Mutating a nanobody against a bacterial DUF4258 protein

The target is a bacterial DUF4258 domain-containing protein, with this sequence: MHSHRFDRPIRITAHARNRMIERGIDEILLQDLIETGEVRHKDDRRLWIAKCYPQRNDNLVCAAAALESALVIKTLMHHFSWEKKP

The starting nanobody, numbered sequentially along its chain, is: QVQLQESGGGLVQPGGSLRLSCAASGSTSGITMMGWYRQVPGKERELVATIFRDGHTVFADSARGRFTISRGNAKNTVYLQMNNLKPEDTAVYYCWSETYSGRYTKTWGQGTQVTVSS

The two are predicted to dock like this:
């Protein structure tokens, strides 16, 4: 897998692959999420990428990723909201 | 940082064509992608088309086959060619860019109105 947006290979951790299986997220959806989702940074290296998929009942779909020589997908979340109240 | 200036919007009859332009200025060396979103009043912005630094493109289903996205010779201008326009294409069209300088950040244009009406 390669990201045109991030100009690097996409590497999926074993943990993230397990979450993909559990949450019905295939590589086609993950690729679309990475290339078109909304990006917000936790810090210079870590970021979230989230998108609404109208045909799903568990939106938003969100990837937590790290910028390395690859874009490393650490986990996948569902029922994600950007507005998390303290 | 980056400023985006859109042009080319207007009123057109169904079946017609428009070409939107977006010129980026300022600190443009870090631009990783440029593209277009549109917004109908009362709805969230939706992706129309994106062109990445490597020339790869992405289109919304509603735009695929009717719209083309391209980059000018200097690569700081992006064009959206919209053909066979339909009333449901009526929206404000926003140019959008993403820039990397330690973080990925977004810049939006002011928007240009496209109205498709008989």
């Amino acid at each position: 897998m390669h990201s045109h947006r991030f100009d690097r290979p996409i590497r999926i951790t074993a943990h993230a692959r397990n979450r993909m299986i559990e949450r019905g997220i295939d590589e086609i959806l993950l690729q679309d999420l990475i290339e078109t989702g909304e990006v917000r940074h936790k810090d210079d290296r870590r970021l979230w990428i989230a998108k609404c998929y109208p045909q799903r009942n568990d939106n938003l779909v969100c990837a937590a990723a790290a910028l390395e020589s690859a874009l490393v997908i650490k986990t996948l979340m569902h029922h994600f909201s950007w507005e998390k109240k303290p | 940082q980056v400023q985006l200036q859109e042009s080319g919007g207007g009123l057109v009859q169904p079946g017609g064509s428009l070409r939107l332009s977006c010129a980026a200025s300022g600190s443009t060396s870090g631009i990783t992608m440029m593209g277009w979103y549109r917004q109908v009043p009362g709805k969230e912005r939706e992706l129309v088309a994106t062109i990445f630094r490597d020339g790869h493109t992405v289109f919304a289903d509603s735009a695929r086959g009717r719209f083309t996205i391209s980059r000018g010779n200097a690569k700081n201008t992006v064009y959206l060619q919209m053909n066979n326009l339909k009333p449901e294409d009526t929206a404000v069209y926003y140019c959008w860019s993403e820039t990397y300088s330690g973080r990925y950040t977004k810049t939006w244009g002011q928007g240009t109105q496209v109205t498709v009406s008989s």

Every structure and binding outcome here is a computed prediction, with no experiment behind it.

One would expect the R103Q mutant to bind much more weakly than the starting design, which is the first running best. In the binder's CDR3, R103 lies against the target's H41, D43 and D44 and forms a salt bridge with D44. Glutamine has no charge to offer this acidic patch, which may be why the mutant cannot be placed reliably.

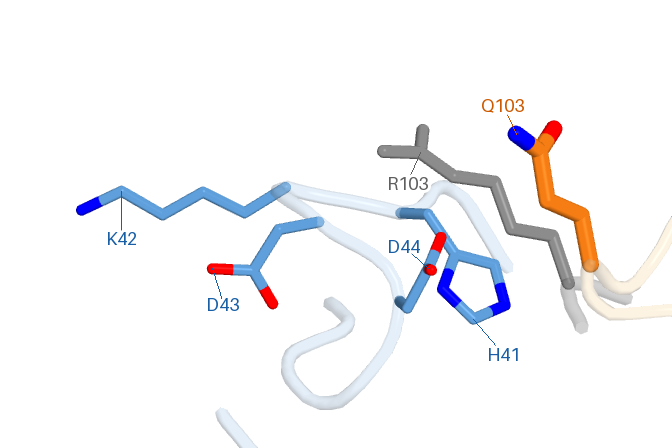
R103Q overlaid on the earlier pose, with the old side chain gray, the new one orange and target residues H41 to D44 blue. Dashes in these pictures mark polar contacts in a single prediction; the text goes by what most predictions agree on, which may be fewer bonds.

T32I with R103I, compared with the running best, is predicted to reduce affinity sharply. T32, in CDR1, only grazes the target's R5, while isoleucine at 103 cannot pair with the target's D44. No dependable pose emerges, and the effects of the two mutations cannot be separated.

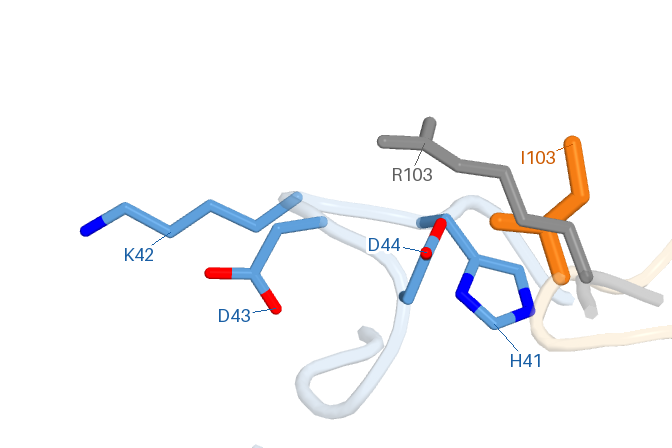
R103I overlaid on the earlier pose, beside target H41 to D44.

When Y104E is introduced into the running best, predicted binding declines steeply. The CDR3 residue Y104 rests against the target's F6, H41 and L67 and makes a backbone hydrogen bond to H41. The mutant's pose is uncertain, but a charged glutamate is probably a poor match for these largely nonpolar neighbors.

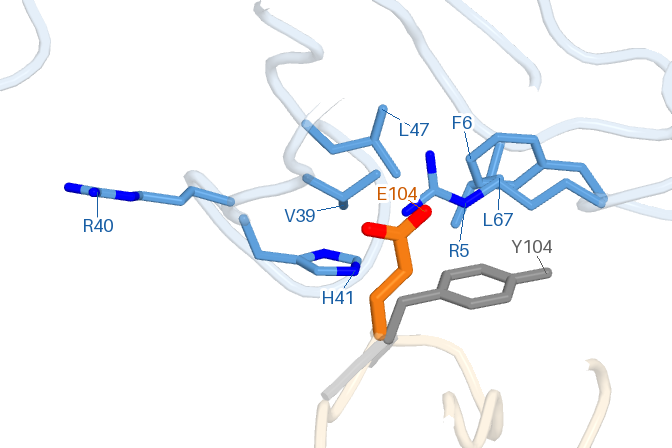
Y104E overlaid on the earlier pose, near target F6, H41 and L67.

One would expect the mutant carrying E98D and Y104F to bind far more weakly than the running best. E98, also in CDR3, forms a salt bridge with the target's R5, and aspartate has a shorter reach. Phenylalanine keeps the ring at 104 but drops the hydroxyl. Either change, or both, could account for the lack of a settled pose.

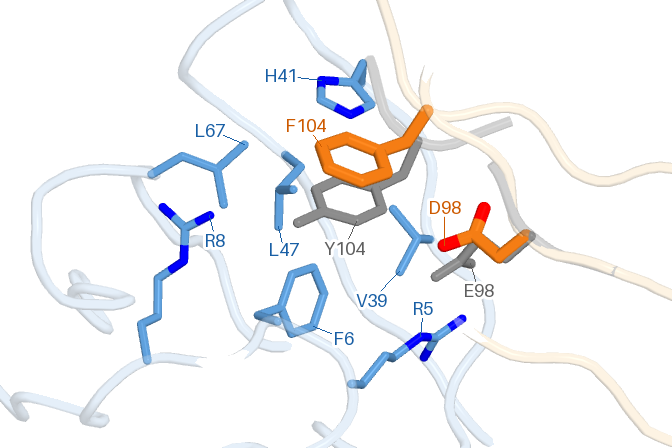
E98D and Y104F overlaid on the earlier pose, near target R5, F6, H41 and L67.

D54E is predicted to reduce affinity greatly. In CDR2, D54 touches the target's H4 and hydrogen-bonds to it. The longer glutamate gives up those contacts and sits near the target's D7, where like charges may repel. The binder's V58 also loses contact with target T36, and its Y104 stops resting against target H41.

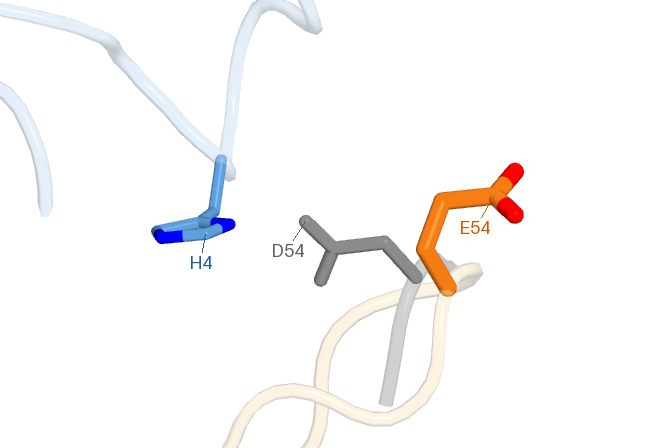
D54E beside target H4.

When R103T is introduced, modelled binding falls far below the running best. Threonine is short and neutral, so it cannot reproduce arginine's salt bridge with the target's D44, and the mutant has no well-defined placement.

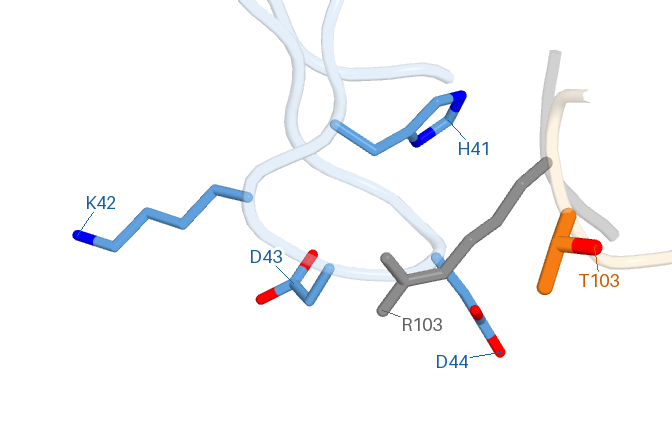
R103T overlaid on the earlier pose, next to target H41 to D44.

One would expect the R103S mutant to bind much more weakly as well, and its pose is again unresolved. Serine can form hydrogen bonds, but a small polar group seems no substitute for a long, positive side chain beside the target's D43 and D44.

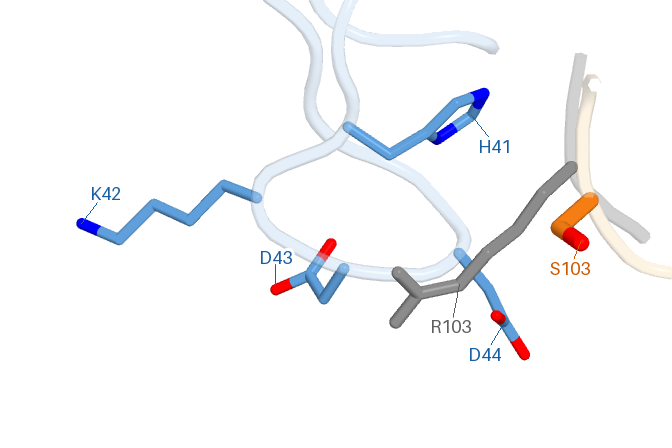
R103S overlaid on the earlier pose, with target H41 to D44.

Y104P is predicted to cause a large loss of affinity, with no trustworthy pose. Proline removes the aromatic ring that meets the target's F6 and L67. It also restricts the backbone and has no amide hydrogen, which could disturb the backbone hydrogen bond to target H41.

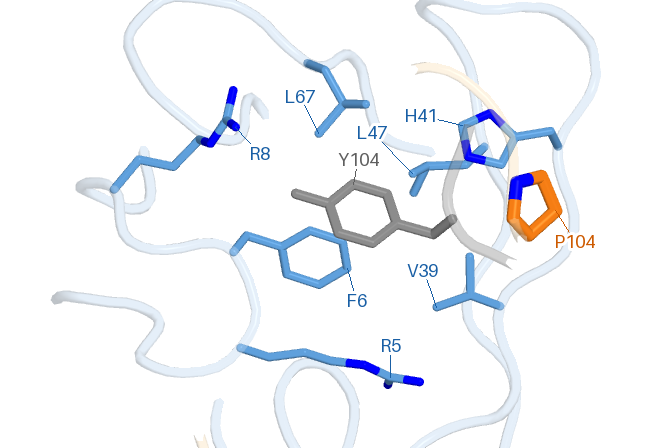
Y104P overlaid on the earlier pose, among target F6, H41 and L67.

When V58R is introduced into the running best, predicted binding improves. V58, in CDR2, leans on the target's T36. Arginine instead reaches along the same helix, lying against E35 and forming a salt bridge with D32. A positive side chain plausibly suits this acidic surface well enough to offset the binder's Y104 no longer resting against target H41. The V58R mutant becomes the running best.

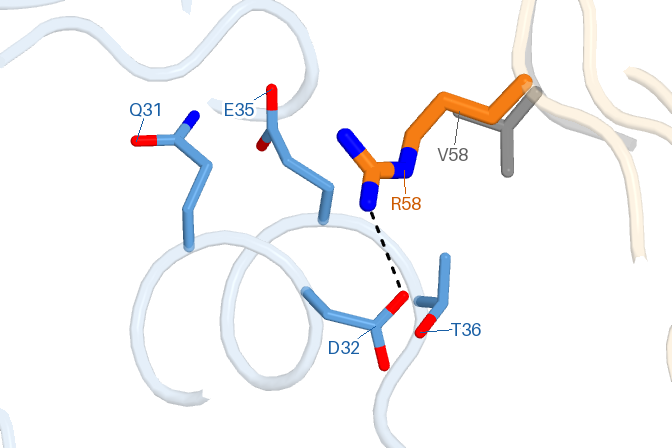
V58R beside target Q31, D32, E35 and T36.

One would expect the Y104R mutant to bind far more weakly than this new running best. The tyrosine still sits against the target's F6 and L67 and keeps its backbone hydrogen bond to H41. Arginine brings a charge to that nonpolar surface, a likely reason why the model finds no convincing arrangement.

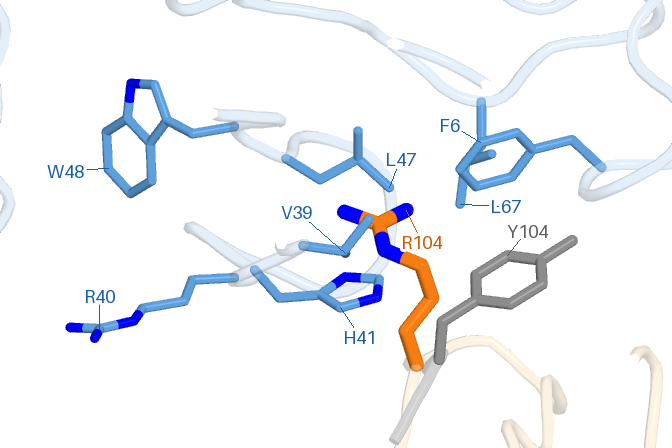
Y104R overlaid on the earlier pose, near target F6, H41 and L67.

Y104W is predicted to reduce affinity severely. Tryptophan is aromatic, but it is bulkier than tyrosine and lacks the hydroxyl. The complex is too uncertain to show what changes, though the site by the target's F6 and L67 appears to need more than just an aromatic ring.

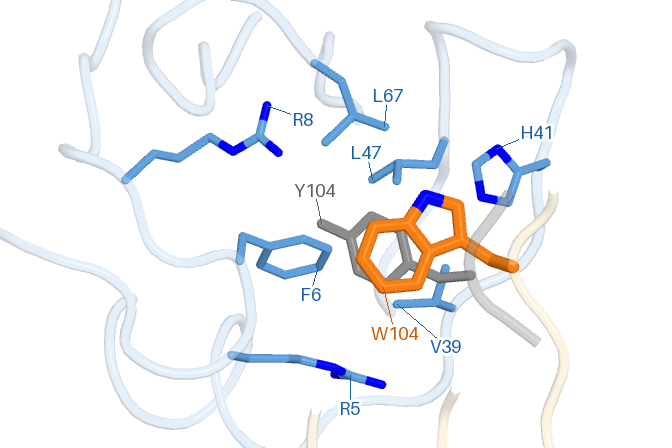
Y104W overlaid on the earlier pose, with target F6, H41 and L67.

When R103N is introduced, computed binding drops steeply. Asparagine touches the target's H41 and hydrogen-bonds to it, and the binder's Y104 settles back against H41. However, arginine's contact with target D43 and its salt bridge with D44 are gone. The new contacts apparently cannot make up for that loss.

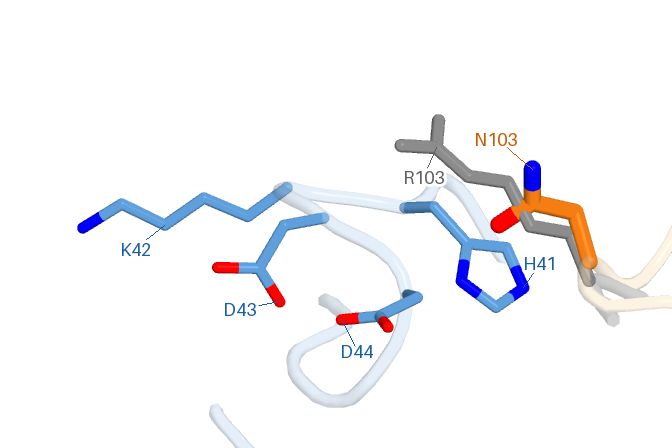
R103N beside target H41 to D44.

One would expect the R103G mutant to bind much more weakly than the running best. Glycine leaves no side chain to meet the target's H41, D43 or D44, and it may also loosen CDR3. The binder's position on the target becomes uncertain.

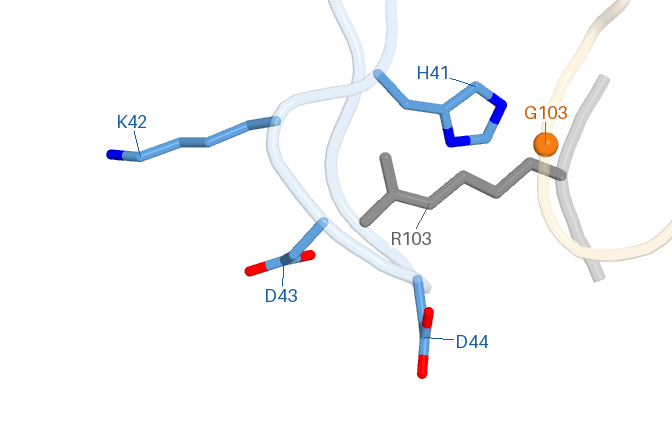
R103G next to target H41 to D44.

R103T, now in the presence of V58R, is again predicted to reduce affinity greatly. This time a pose is available: threonine and the neighboring Y104 both rest against the target's H41, but threonine reaches neither D43 nor D44. As with asparagine, this suggests that engaging H41 alone is not enough.

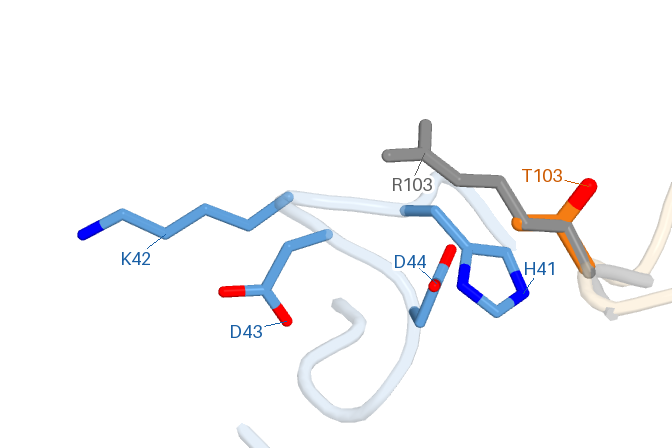
R103T with target H41 to D44.

When K106Q is introduced into the running best, modelled binding improves. K106, in CDR3, forms a salt bridge with the target's E38 in the starting design, but has no stable partner in the running best. Glutamine just brushes target V39, and the binder's Y104 regains its fit against target H41. Shedding an unpaired charge may help, although these small contact changes do not clearly explain the gain. K106Q is kept alongside V58R.

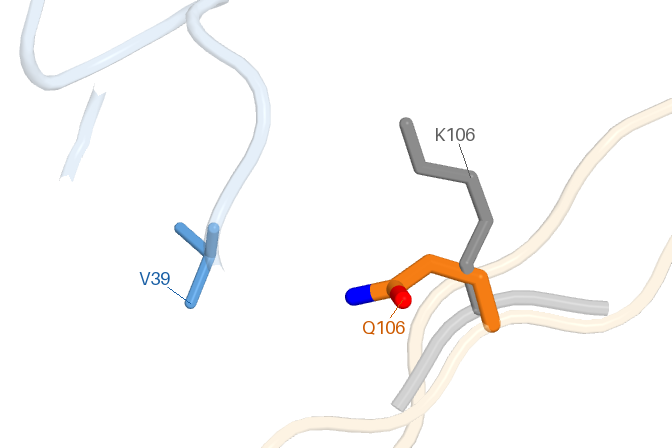
K106Q beside target V39.

One would expect the F52L mutant to bind more weakly than the running best. In CDR2, the ring of F52 spans the target's H4, R5 and E35. Leucine keeps H4 and R5 but loses E35, and the binder's D54 no longer lies against H4. The smaller side chain probably covers this surface less well.

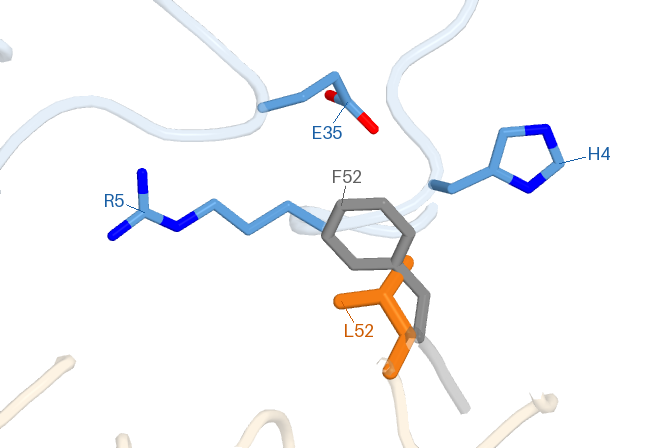
F52L near target H4, R5 and E35.

F52R with H56K, compared with the running best, is predicted to enhance affinity. R52 gives up phenylalanine's contacts with the target's R5 and E35. It lies against H4 and D7, hydrogen-bonds to the backbone of H4 and forms a salt bridge with D7. Also in CDR2, H56 rests against target H4, whereas K56 only skims it.

The changes spread further. The binder's T50 gains a hydrogen bond to target H4, and its framework residue E44 meets target C52 and P54. Meanwhile, the binder's D54 lets go of H4, and its R58 loses the salt bridge with target D32. Pairing with D7 is a plausible source of the gain, but neither mutation is tested alone, so the credit belongs to the pair. Both are carried forward.

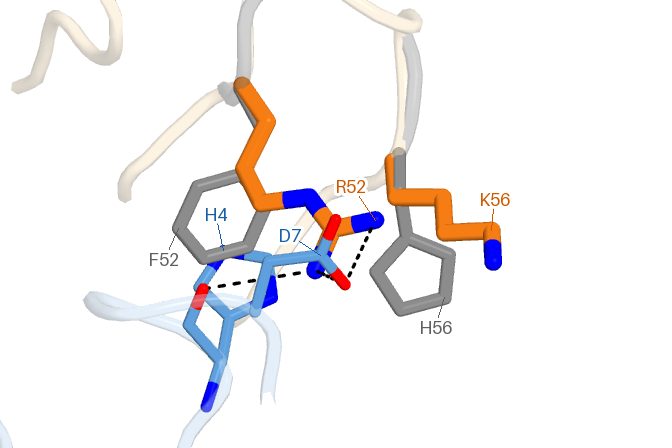
F52R and H56K beside target H4 and D7, with the old binder overlaid on the new pose.

The best design overall carries F52R, H56K, V58R and K106Q. It is predicted to bind far better than the starting design, and its interface is modelled with confidence. Its sequence is: QVQLQESGGGLVQPGGSLRLSCAASGSTSGITMMGWYRQVPGKERELVATIRRDGKTRFADSARGRFTISRGNAKNTVYLQMNNLKPEDTAVYYCWSETYSGRYTQTWGQGTQVTVSS

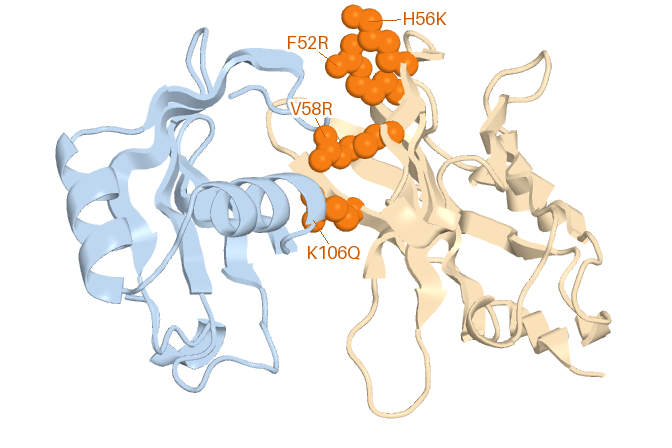
The whole final complex, with the target pale blue, the binder pale orange and the mutated side chains as orange spheres.

The predictions favor a binder that keeps R103 and Y104 in CDR3. Position 103 calls for a long, positive side chain that reaches the target's D43 and D44, and every neutral replacement tried fares much worse. Position 104 favors tyrosine, which in the final model fits against target F6, H41 and L67 and hydrogen-bonds to R8 and, through the backbone, to H41. Charged residues, proline and tryptophan are best avoided there. Nearby, the binder retains E98 paired with target R5, and neutral glutamine is preferred to lysine at 106.

In CDR2, the predictions favor long, positive side chains near the target's acidic residues: R52, together with K56, by target H4 and D7, and R58, which ends up against H4 and E35. The binder's M33 against target R5, T50 bonded to H4, Y37 and L47 against T36, and E44 against C52 and P54 complete the interface. Leucine at 52 is disfavored, as is glutamate at 54, where even the retained aspartate finishes close to the like charge of the target's D7.